# Mutating a nanobody against the aggrecan Link domain

The target was the Link domain of the aggrecan core protein from Bos taurus.

Target sequence: EVFYATSPEKFTFQEAANECRRLGARLATTGQLYLAWQGGMDMCSAGWLADRSVRYPISKARPNCGGNLLGVRTVYLHANQTGYPDPSSRYDAICYT

Starting nanobody, numbered sequentially along the chain: EVQLVESGGGLVQPGGSLTLSCAASGFTISNYLMAWYRQAPGKKRELVAYIYPNGFTPYMKSVKGRFTISRDNAKNSVYLQMNSLRAEDTAVYYCAAYDDDDNRFYWGQGTLVTVSS

This is the structural model for those sequences.
Amino acid sequence: EVFYATSPEKFTFQEAANECRRLGARLATTGQLYLAWQGGMDMCSAGWLADRSVRYPISKARPNCGGNLLGVRTVYLHANQTGYPDPSSRYDAICYT
Amino acid sequence: EVQLVESGGGLVQPGGSLTLSCAASGFTISNYLMAWYRQAPGKKRELVAYIYPNGFTPYMKSVKGRFTISRDNAKNSVYLQMNSLRAEDTAVYYCAAYDDDDNRFYWGQGTLVTVSS
């Protein structure tokens, strides 16, 4: 089961891994998130995954989330971004149990 | 106006039980990620349990099996049943709603739970 852990401060990569562990889970893989998205998961918030990427699942198109595109999206703020932000950046945690 | 109002806190002996309630107004809880958080003195506020719109309920490890989060959509309320309470469960408990479209948390005022012999 894939789920988000969140907080007002969000999490660095290590904090996200620790938070999933505290909840009896571990960081989800991209494949696990993709399957959850196929099952209808929708969350307009980027979260850390086990491969140190950040992604968010969009099943309901809207301009403020994924630019009206469906899918497992990532954050592209600059032309040379790869979706693998610095581990000290803060995002939600995407957990798998 | 969004409001969350917690109730049900109090003093209880170790091994006892309490039920916390969170009444929501200004929005419909069935569409939101609802949660209970707690904050012990000198510690950061920490997630205790979530309840997702689809009914999935993850718990922190130390409360799994002892606490149950639930909701009643007709009463627009969320509950936390706390059983087998321990001294380490002493904290102010907060109800929260997360609106992912706005990336915004809404918080209640908190209700104090004290577990003491």

Every gain, loss and neutral result described here, like every structure, was estimated by computation rather than measured.

## 1. Proline 58 to isoleucine

Changing proline 58 to isoleucine in the nanobody's CDR2 had a neutral predicted effect. The starting design could not be placed reliably on the target, whereas the mutant rested Ile58 against the target's Phe3, on a strand, and Leu23, on a helix. A branched hydrocarbon suits such nonpolar neighbours, but these contacts brought no clear advantage, and the starting design remained the best design so far.

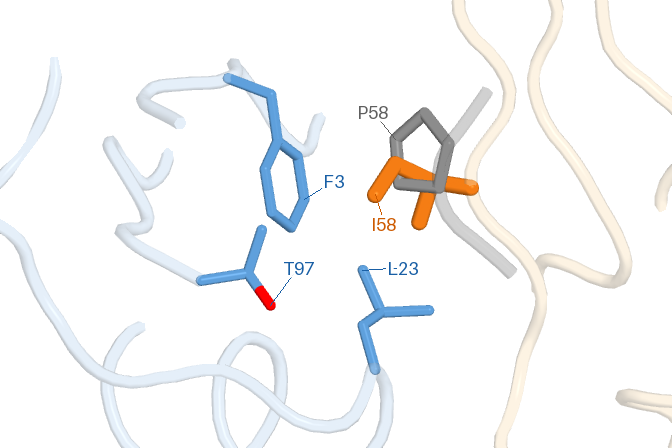
Proline 58 to isoleucine, with the old side chain in gray, the new one in orange, and target residues Phe3, Leu23 and Thr97 in blue. Each close-up shows one of several predicted models, with close polar atoms joined by dashes; the discussion ignores those that don't recur across predictions.

## 2. Phenylalanine 105 to threonine

With the CDR3 mutation phenylalanine 105 to threonine, the modelled interface deteriorated. A large aromatic ring gave way to a small polar group, which may have removed useful packing surface. Neither design had a dependable position on the target to confirm this, and the mutation was dropped.

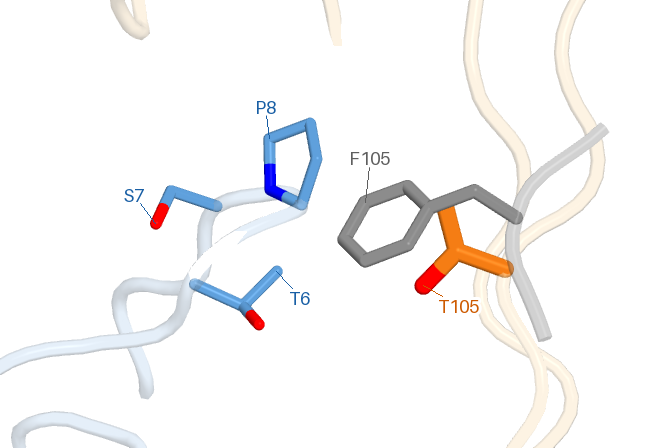
Phenylalanine 105 to threonine, beside target residues Thr6, Ser7 and Pro8.

## 3. Tyrosine 98 to glutamine and phenylalanine 105 to isoleucine

This mutant combined tyrosine 98 to glutamine with phenylalanine 105 to isoleucine, and the predicted effect was negative. CDR3 lost an aromatic ring at each site, gaining a polar amide and a branched aliphatic group. The binding geometry stayed uncertain, and the decline could not be assigned to either mutation. Neither was kept.

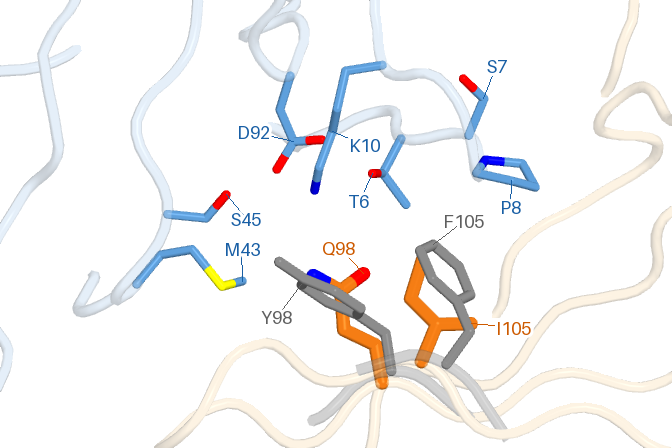
Tyrosine 98 to glutamine and phenylalanine 105 to isoleucine, with target residues including Thr6, Pro8, Lys10 and Ser45.

## 4. Phenylalanine 105 to methionine

Mutating phenylalanine 105 to methionine made the modelled interface deteriorate, so phenylalanine stayed. No trustworthy contacts were available for either residue. Methionine is nonpolar and fairly large, but flexible where phenylalanine is flat and rigid, which suggested that hydrophobicity alone was not enough at this CDR3 position.

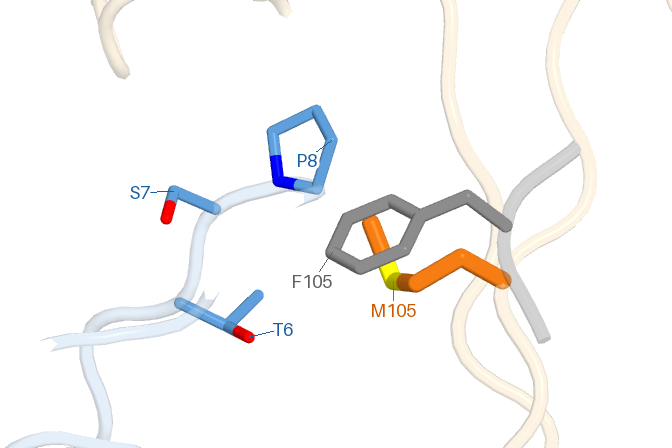
Phenylalanine 105 to methionine, near the target's Thr6, Ser7 and Pro8.

## 5. Phenylalanine 56 to tyrosine and aspartate 100 to methionine

Together, phenylalanine 56 to tyrosine in CDR2 and aspartate 100 to methionine in CDR3 had a negative predicted effect. The first added a hydroxyl to a ring, and the second replaced a short acid with a longer nonpolar chain. The nanobody's placement remained unresolved, and either change could have been responsible. Both were discarded.

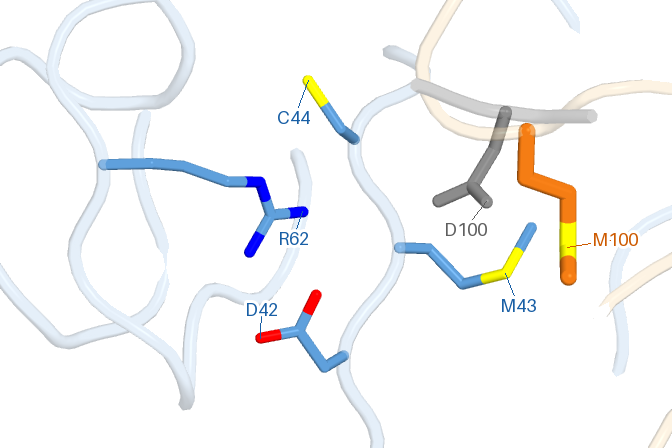
Aspartate 100 to methionine, with target residues Asp42, Met43, Cys44 and Arg62.

## 6. Tyrosine 98 to isoleucine

The mutation tyrosine 98 to isoleucine left the modelled interface about as good as before and was not adopted. Contacts could not be assigned with confidence on either side of the change. The starting design apparently tolerated losing both the ring and the hydroxyl at this CDR3 site.

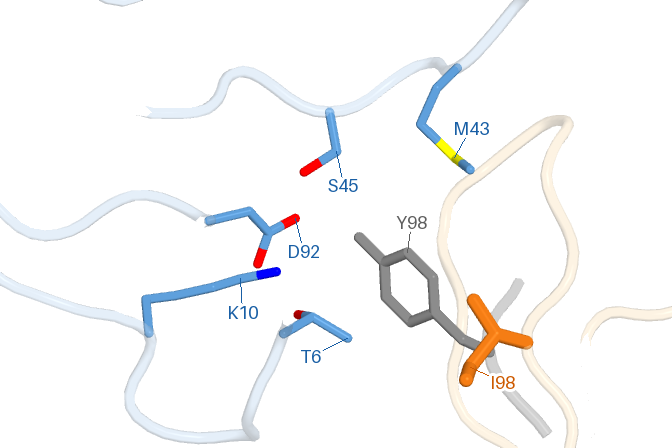
Tyrosine 98 to isoleucine, among target residues Thr6, Lys10, Met43, Ser45 and Asp92.

## 7. Phenylalanine 56 to histidine

For phenylalanine 56 to histidine, the predicted effect was negative. Histidine offers a smaller, more polar ring, so this CDR2 position may prefer a nonpolar surface. That inference rested on chemistry alone, since neither design settled convincingly on the target. Phe56 was retained.

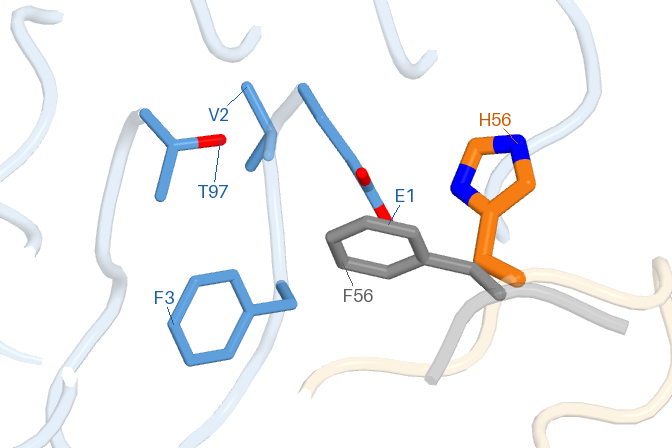
Phenylalanine 56 to histidine, alongside the target's Glu1, Val2, Phe3 and Thr97.

## 8. Aspartate 101 to lysine

Switching aspartate 101 to lysine in CDR3 had an essentially neutral predicted effect. The mutation reversed the charge and lengthened the side chain, but without a reliable arrangement of the complex, no contact could explain the tolerance. Aspartate stayed in place.

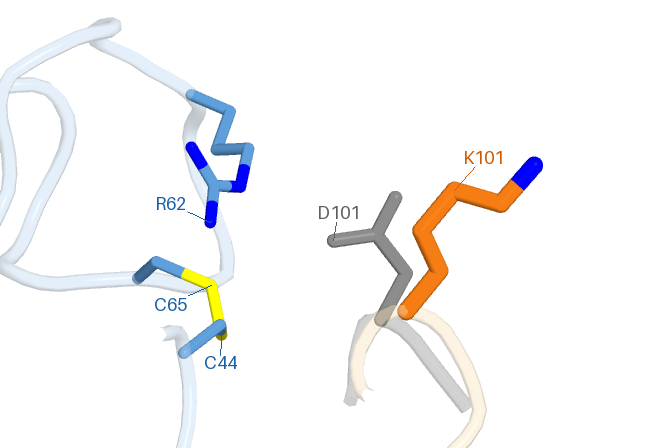
Aspartate 101 to lysine, with target residues Cys44, Arg62 and Cys65.

## 9. Asparagine 103 to tyrosine

After the mutation asparagine 103 to tyrosine, the modelled interface deteriorated. A bulky ring may have fitted this part of CDR3 less well than a small amide, although the geometry was too uncertain in both designs to tell. The starting sequence was still the best design so far.

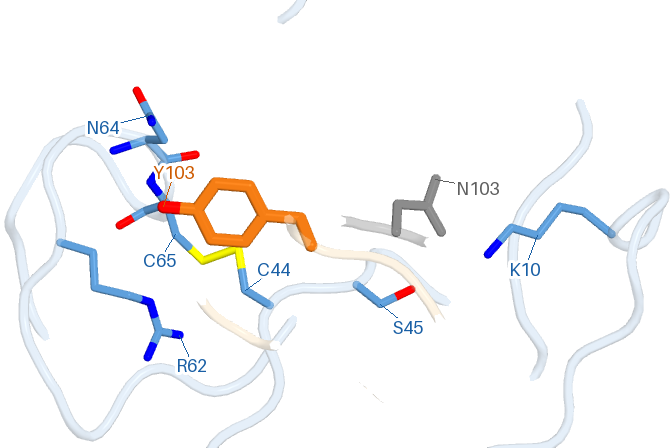
Asparagine 103 to tyrosine, with target residues including Lys10, Ser45 and Arg62.

## 10. Proline 58 to isoleucine and asparagine 103 to aspartate

Pairing proline 58 to isoleucine with asparagine 103 to aspartate improved the modelled interface, and this mutant became the best design so far. Where the starting design had no well-defined contacts, Ile58 in CDR2 lay against the target's Phe3 and Leu23, and Asp103 in CDR3 formed a salt bridge with Lys10 in a target loop.

Aspartate is close to asparagine in size but carries a charge that complements lysine. Because Ile58 alone had been neutral, Asp103 probably made the difference, though it may have needed Ile58 alongside it.

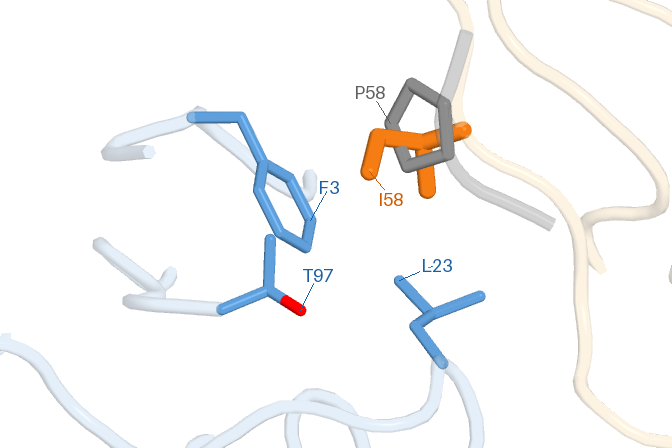
Proline 58 to isoleucine, next to target residues Phe3, Leu23 and Thr97.

## 11. Aspartate 100 to threonine

In this new background, aspartate 100 to threonine had a negative predicted effect and was rejected. Asp100 in CDR3 had formed a salt bridge with the target's Arg62, touched Met43 and Cys44, and hydrogen-bonded to the Cys44 backbone. Thr100 kept only the Met43 contact. Elsewhere, the nanobody's Tyr37 lost its hydrogen bond to the backbone of target Thr6, and its Phe56 lost contact with target Glu1.

The mutation did remove a negative charge close to the target's Asp42, but any relief from repulsion was apparently outweighed by the losses.

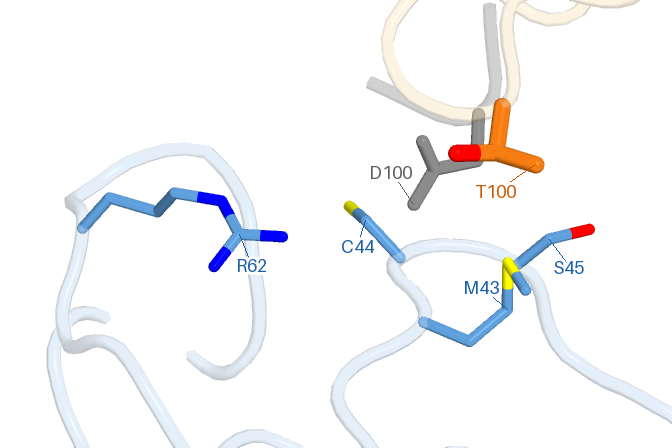
Aspartate 100 to threonine, with the target's Met43, Cys44, Ser45 and Arg62.

## 12. Asparagine 31 to aspartate

In CDR1, asparagine 31 to aspartate had a slightly positive predicted effect and was carried forward. Neither residue touched the target consistently, so the contacts did not explain this small gain from an added negative charge.

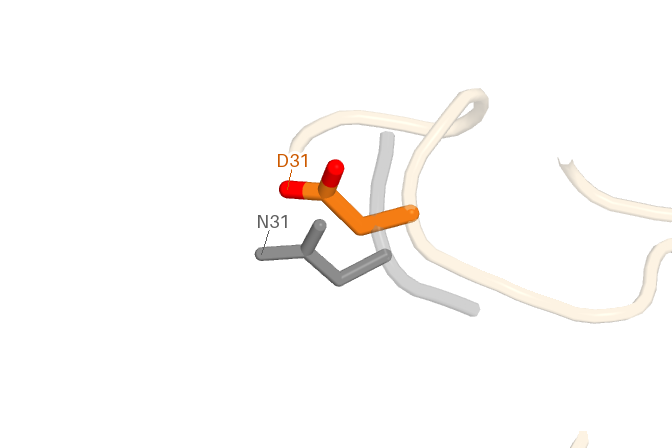
Asparagine 31 to aspartate, with no target residue close enough to be drawn.

## 13. Aspartate 101 to glutamate

Lengthening aspartate 101 to glutamate made no appreciable difference to the quality of the modelled interface. Asp101 in CDR3 had formed a salt bridge with the target's Arg62, and Glu101 preserved it while also lying against that arginine. The shorter acid already reached its partner, which may be why the extra methylene added little. The mutation was not kept.

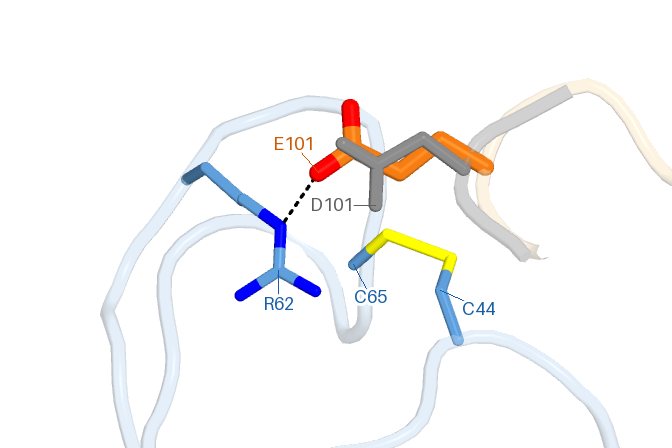
Aspartate 101 to glutamate, near target residues Cys44, Arg62 and Cys65.

## 14. Phenylalanine 105 to tryptophan

On changing phenylalanine 105 to tryptophan, the modelled interface deteriorated. Both rings covered Thr6, Ser7 and Pro8 in a target loop, and the nanobody's Tyr52 gained a contact with target Tyr4. However, the nanobody framework lost polar links to Arg22 on a target helix: the salt bridge from Glu46 and the backbone hydrogen bonds from Leu47 and Lys61.

The larger ring may have shifted the nanobody enough to disturb another part of the interface. Phe105 was therefore retained.

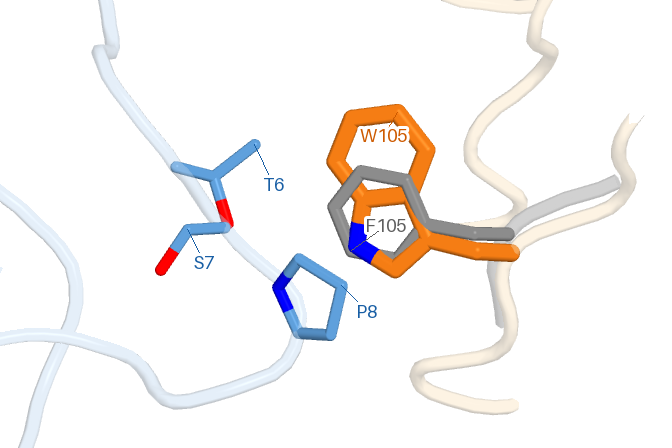
Phenylalanine 105 to tryptophan, beside the target's Thr6, Ser7 and Pro8.

## 15. Isoleucine 29 to valine

Shortening isoleucine 29 to valine in CDR1 improved the modelled interface, giving a new best design so far. Neither side chain made a lasting contact with the target, so direct interactions did not account for the result. Removing a single carbon might have altered how the loop sat on the nanobody, but that remained conjecture.

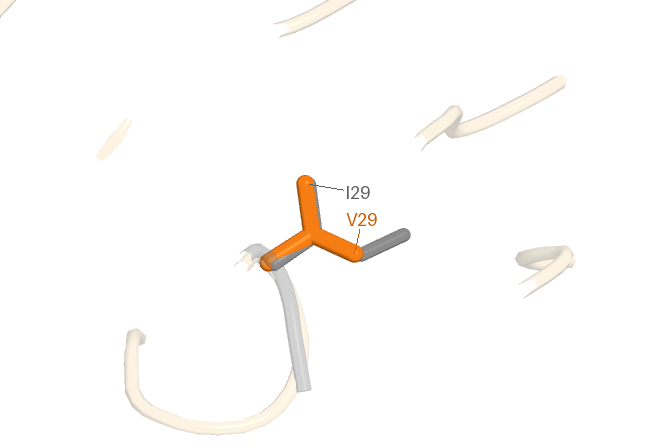
Isoleucine 29 to valine, with no target residue near enough to appear.

## 16. Tyrosine 52 to methionine

The predicted effect of tyrosine 52 to methionine in CDR2 was neutral. Tyr52 had leaned on the target's Phe3 and hydrogen-bonded to the backbone of Tyr4. Met52 gave up that bond but nestled against both strand residues.

Other nanobody residues gained contacts: Leu33 with target Thr6, Phe56 with target Thr97, and Asn54 through a hydrogen bond to target Glu1. Meanwhile, the nanobody's Tyr37 lost its hydrogen bond to the target's Thr6 backbone, and its Glu46 and Leu47 lost their polar links to target Arg22. The gains and losses seemed to cancel, and tyrosine stayed.

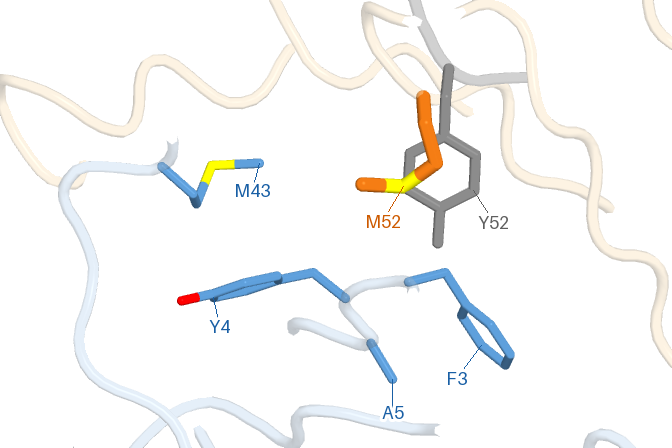
Tyrosine 52 to methionine, with target residues Phe3, Tyr4, Ala5 and Met43.

## 17. Aspartate 100 to valine

Mutating aspartate 100 to valine had a negative predicted effect, and the mutant was set aside. Val100 still touched the target's Met43 and brought no charge near Asp42, but it lost aspartate's contacts with Cys44 and the salt bridge to Arg62. The nanobody's Lys61 also stopped packing against target Arg22, and its Tyr98 lost a hydrogen bond to target Ser45. Valine and threonine have similar shapes but different polarity, so their shared decline pointed to the missing carboxylate as a likely cause.

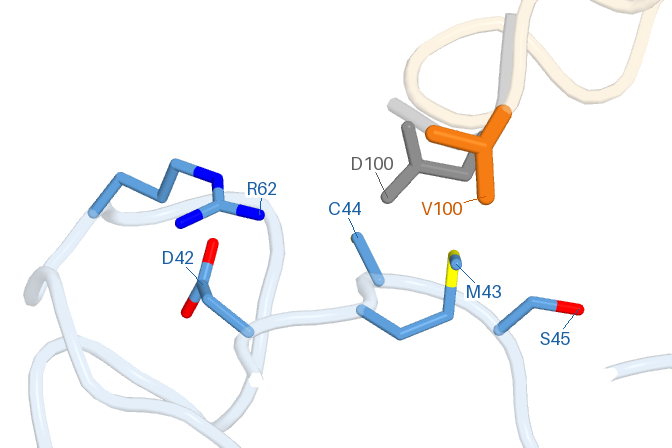
Aspartate 100 to valine, among the target's Asp42, Met43, Cys44, Ser45 and Arg62.

## The final design

The best design overall was mutant 15, which carried isoleucine 29 to valine, asparagine 31 to aspartate, proline 58 to isoleucine and asparagine 103 to aspartate. Its modelled interface was greatly improved over the start and was predicted with moderate confidence.

Final sequence: EVQLVESGGGLVQPGGSLTLSCAASGFTVSDYLMAWYRQAPGKKRELVAYIYPNGFTIYMKSVKGRFTISRDNAKNSVYLQMNSLRAEDTAVYYCAAYDDDDDRFYWGQGTLVTVSS

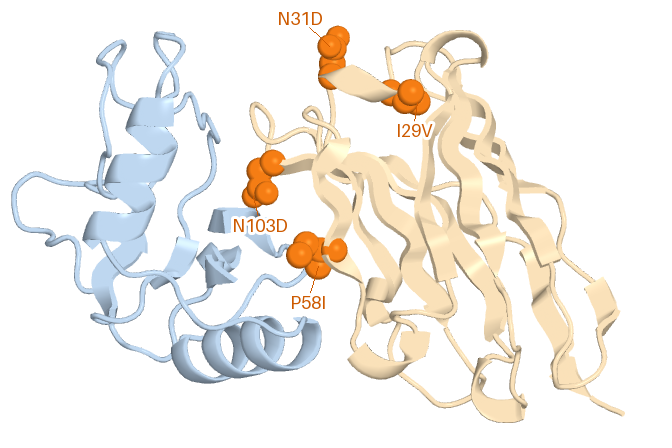
The whole final complex, with the target in pale blue, the nanobody in pale orange, and side chains that differ from the start as orange spheres.

## What this target wants from a binder

The predictions favored an acidic CDR3 facing the target's basic loop residues, with Asp103 paired to Lys10, and Asp100 and Asp101 to Arg62. Aspartate was preferred to threonine or valine at position 100. Position 101 was more forgiving, accepting glutamate and, in the starting design, even lysine.

They also favored nonpolar and aromatic side chains along the target's N-terminal strand and the following loop. In CDR2, Tyr52, Phe56 and Ile58 gathered around target Phe3, with Ile58 also reaching Leu23, while Tyr50 touched target Ala5 and hydrogen-bonded to the Thr6 backbone. The nanobody's Phe105 covered target Thr6 to Pro8, and its Trp107 also met Pro8. Its Tyr98 hydrogen-bonded to target Lys10 and Ser45, although isoleucine had been tolerated there early on.

The framework contributed too, through Tyr37 at the target's Thr6 backbone and Glu46, Leu47 and Lys61 at target Arg22. In CDR1, Val29 and, slightly, Asp31 were favored without steady contacts.

The predictions argued against removing the acid at nanobody position 100, placing histidine at 56 or tyrosine at 103, and exchanging Phe105 for a smaller, more flexible or bulkier side chain.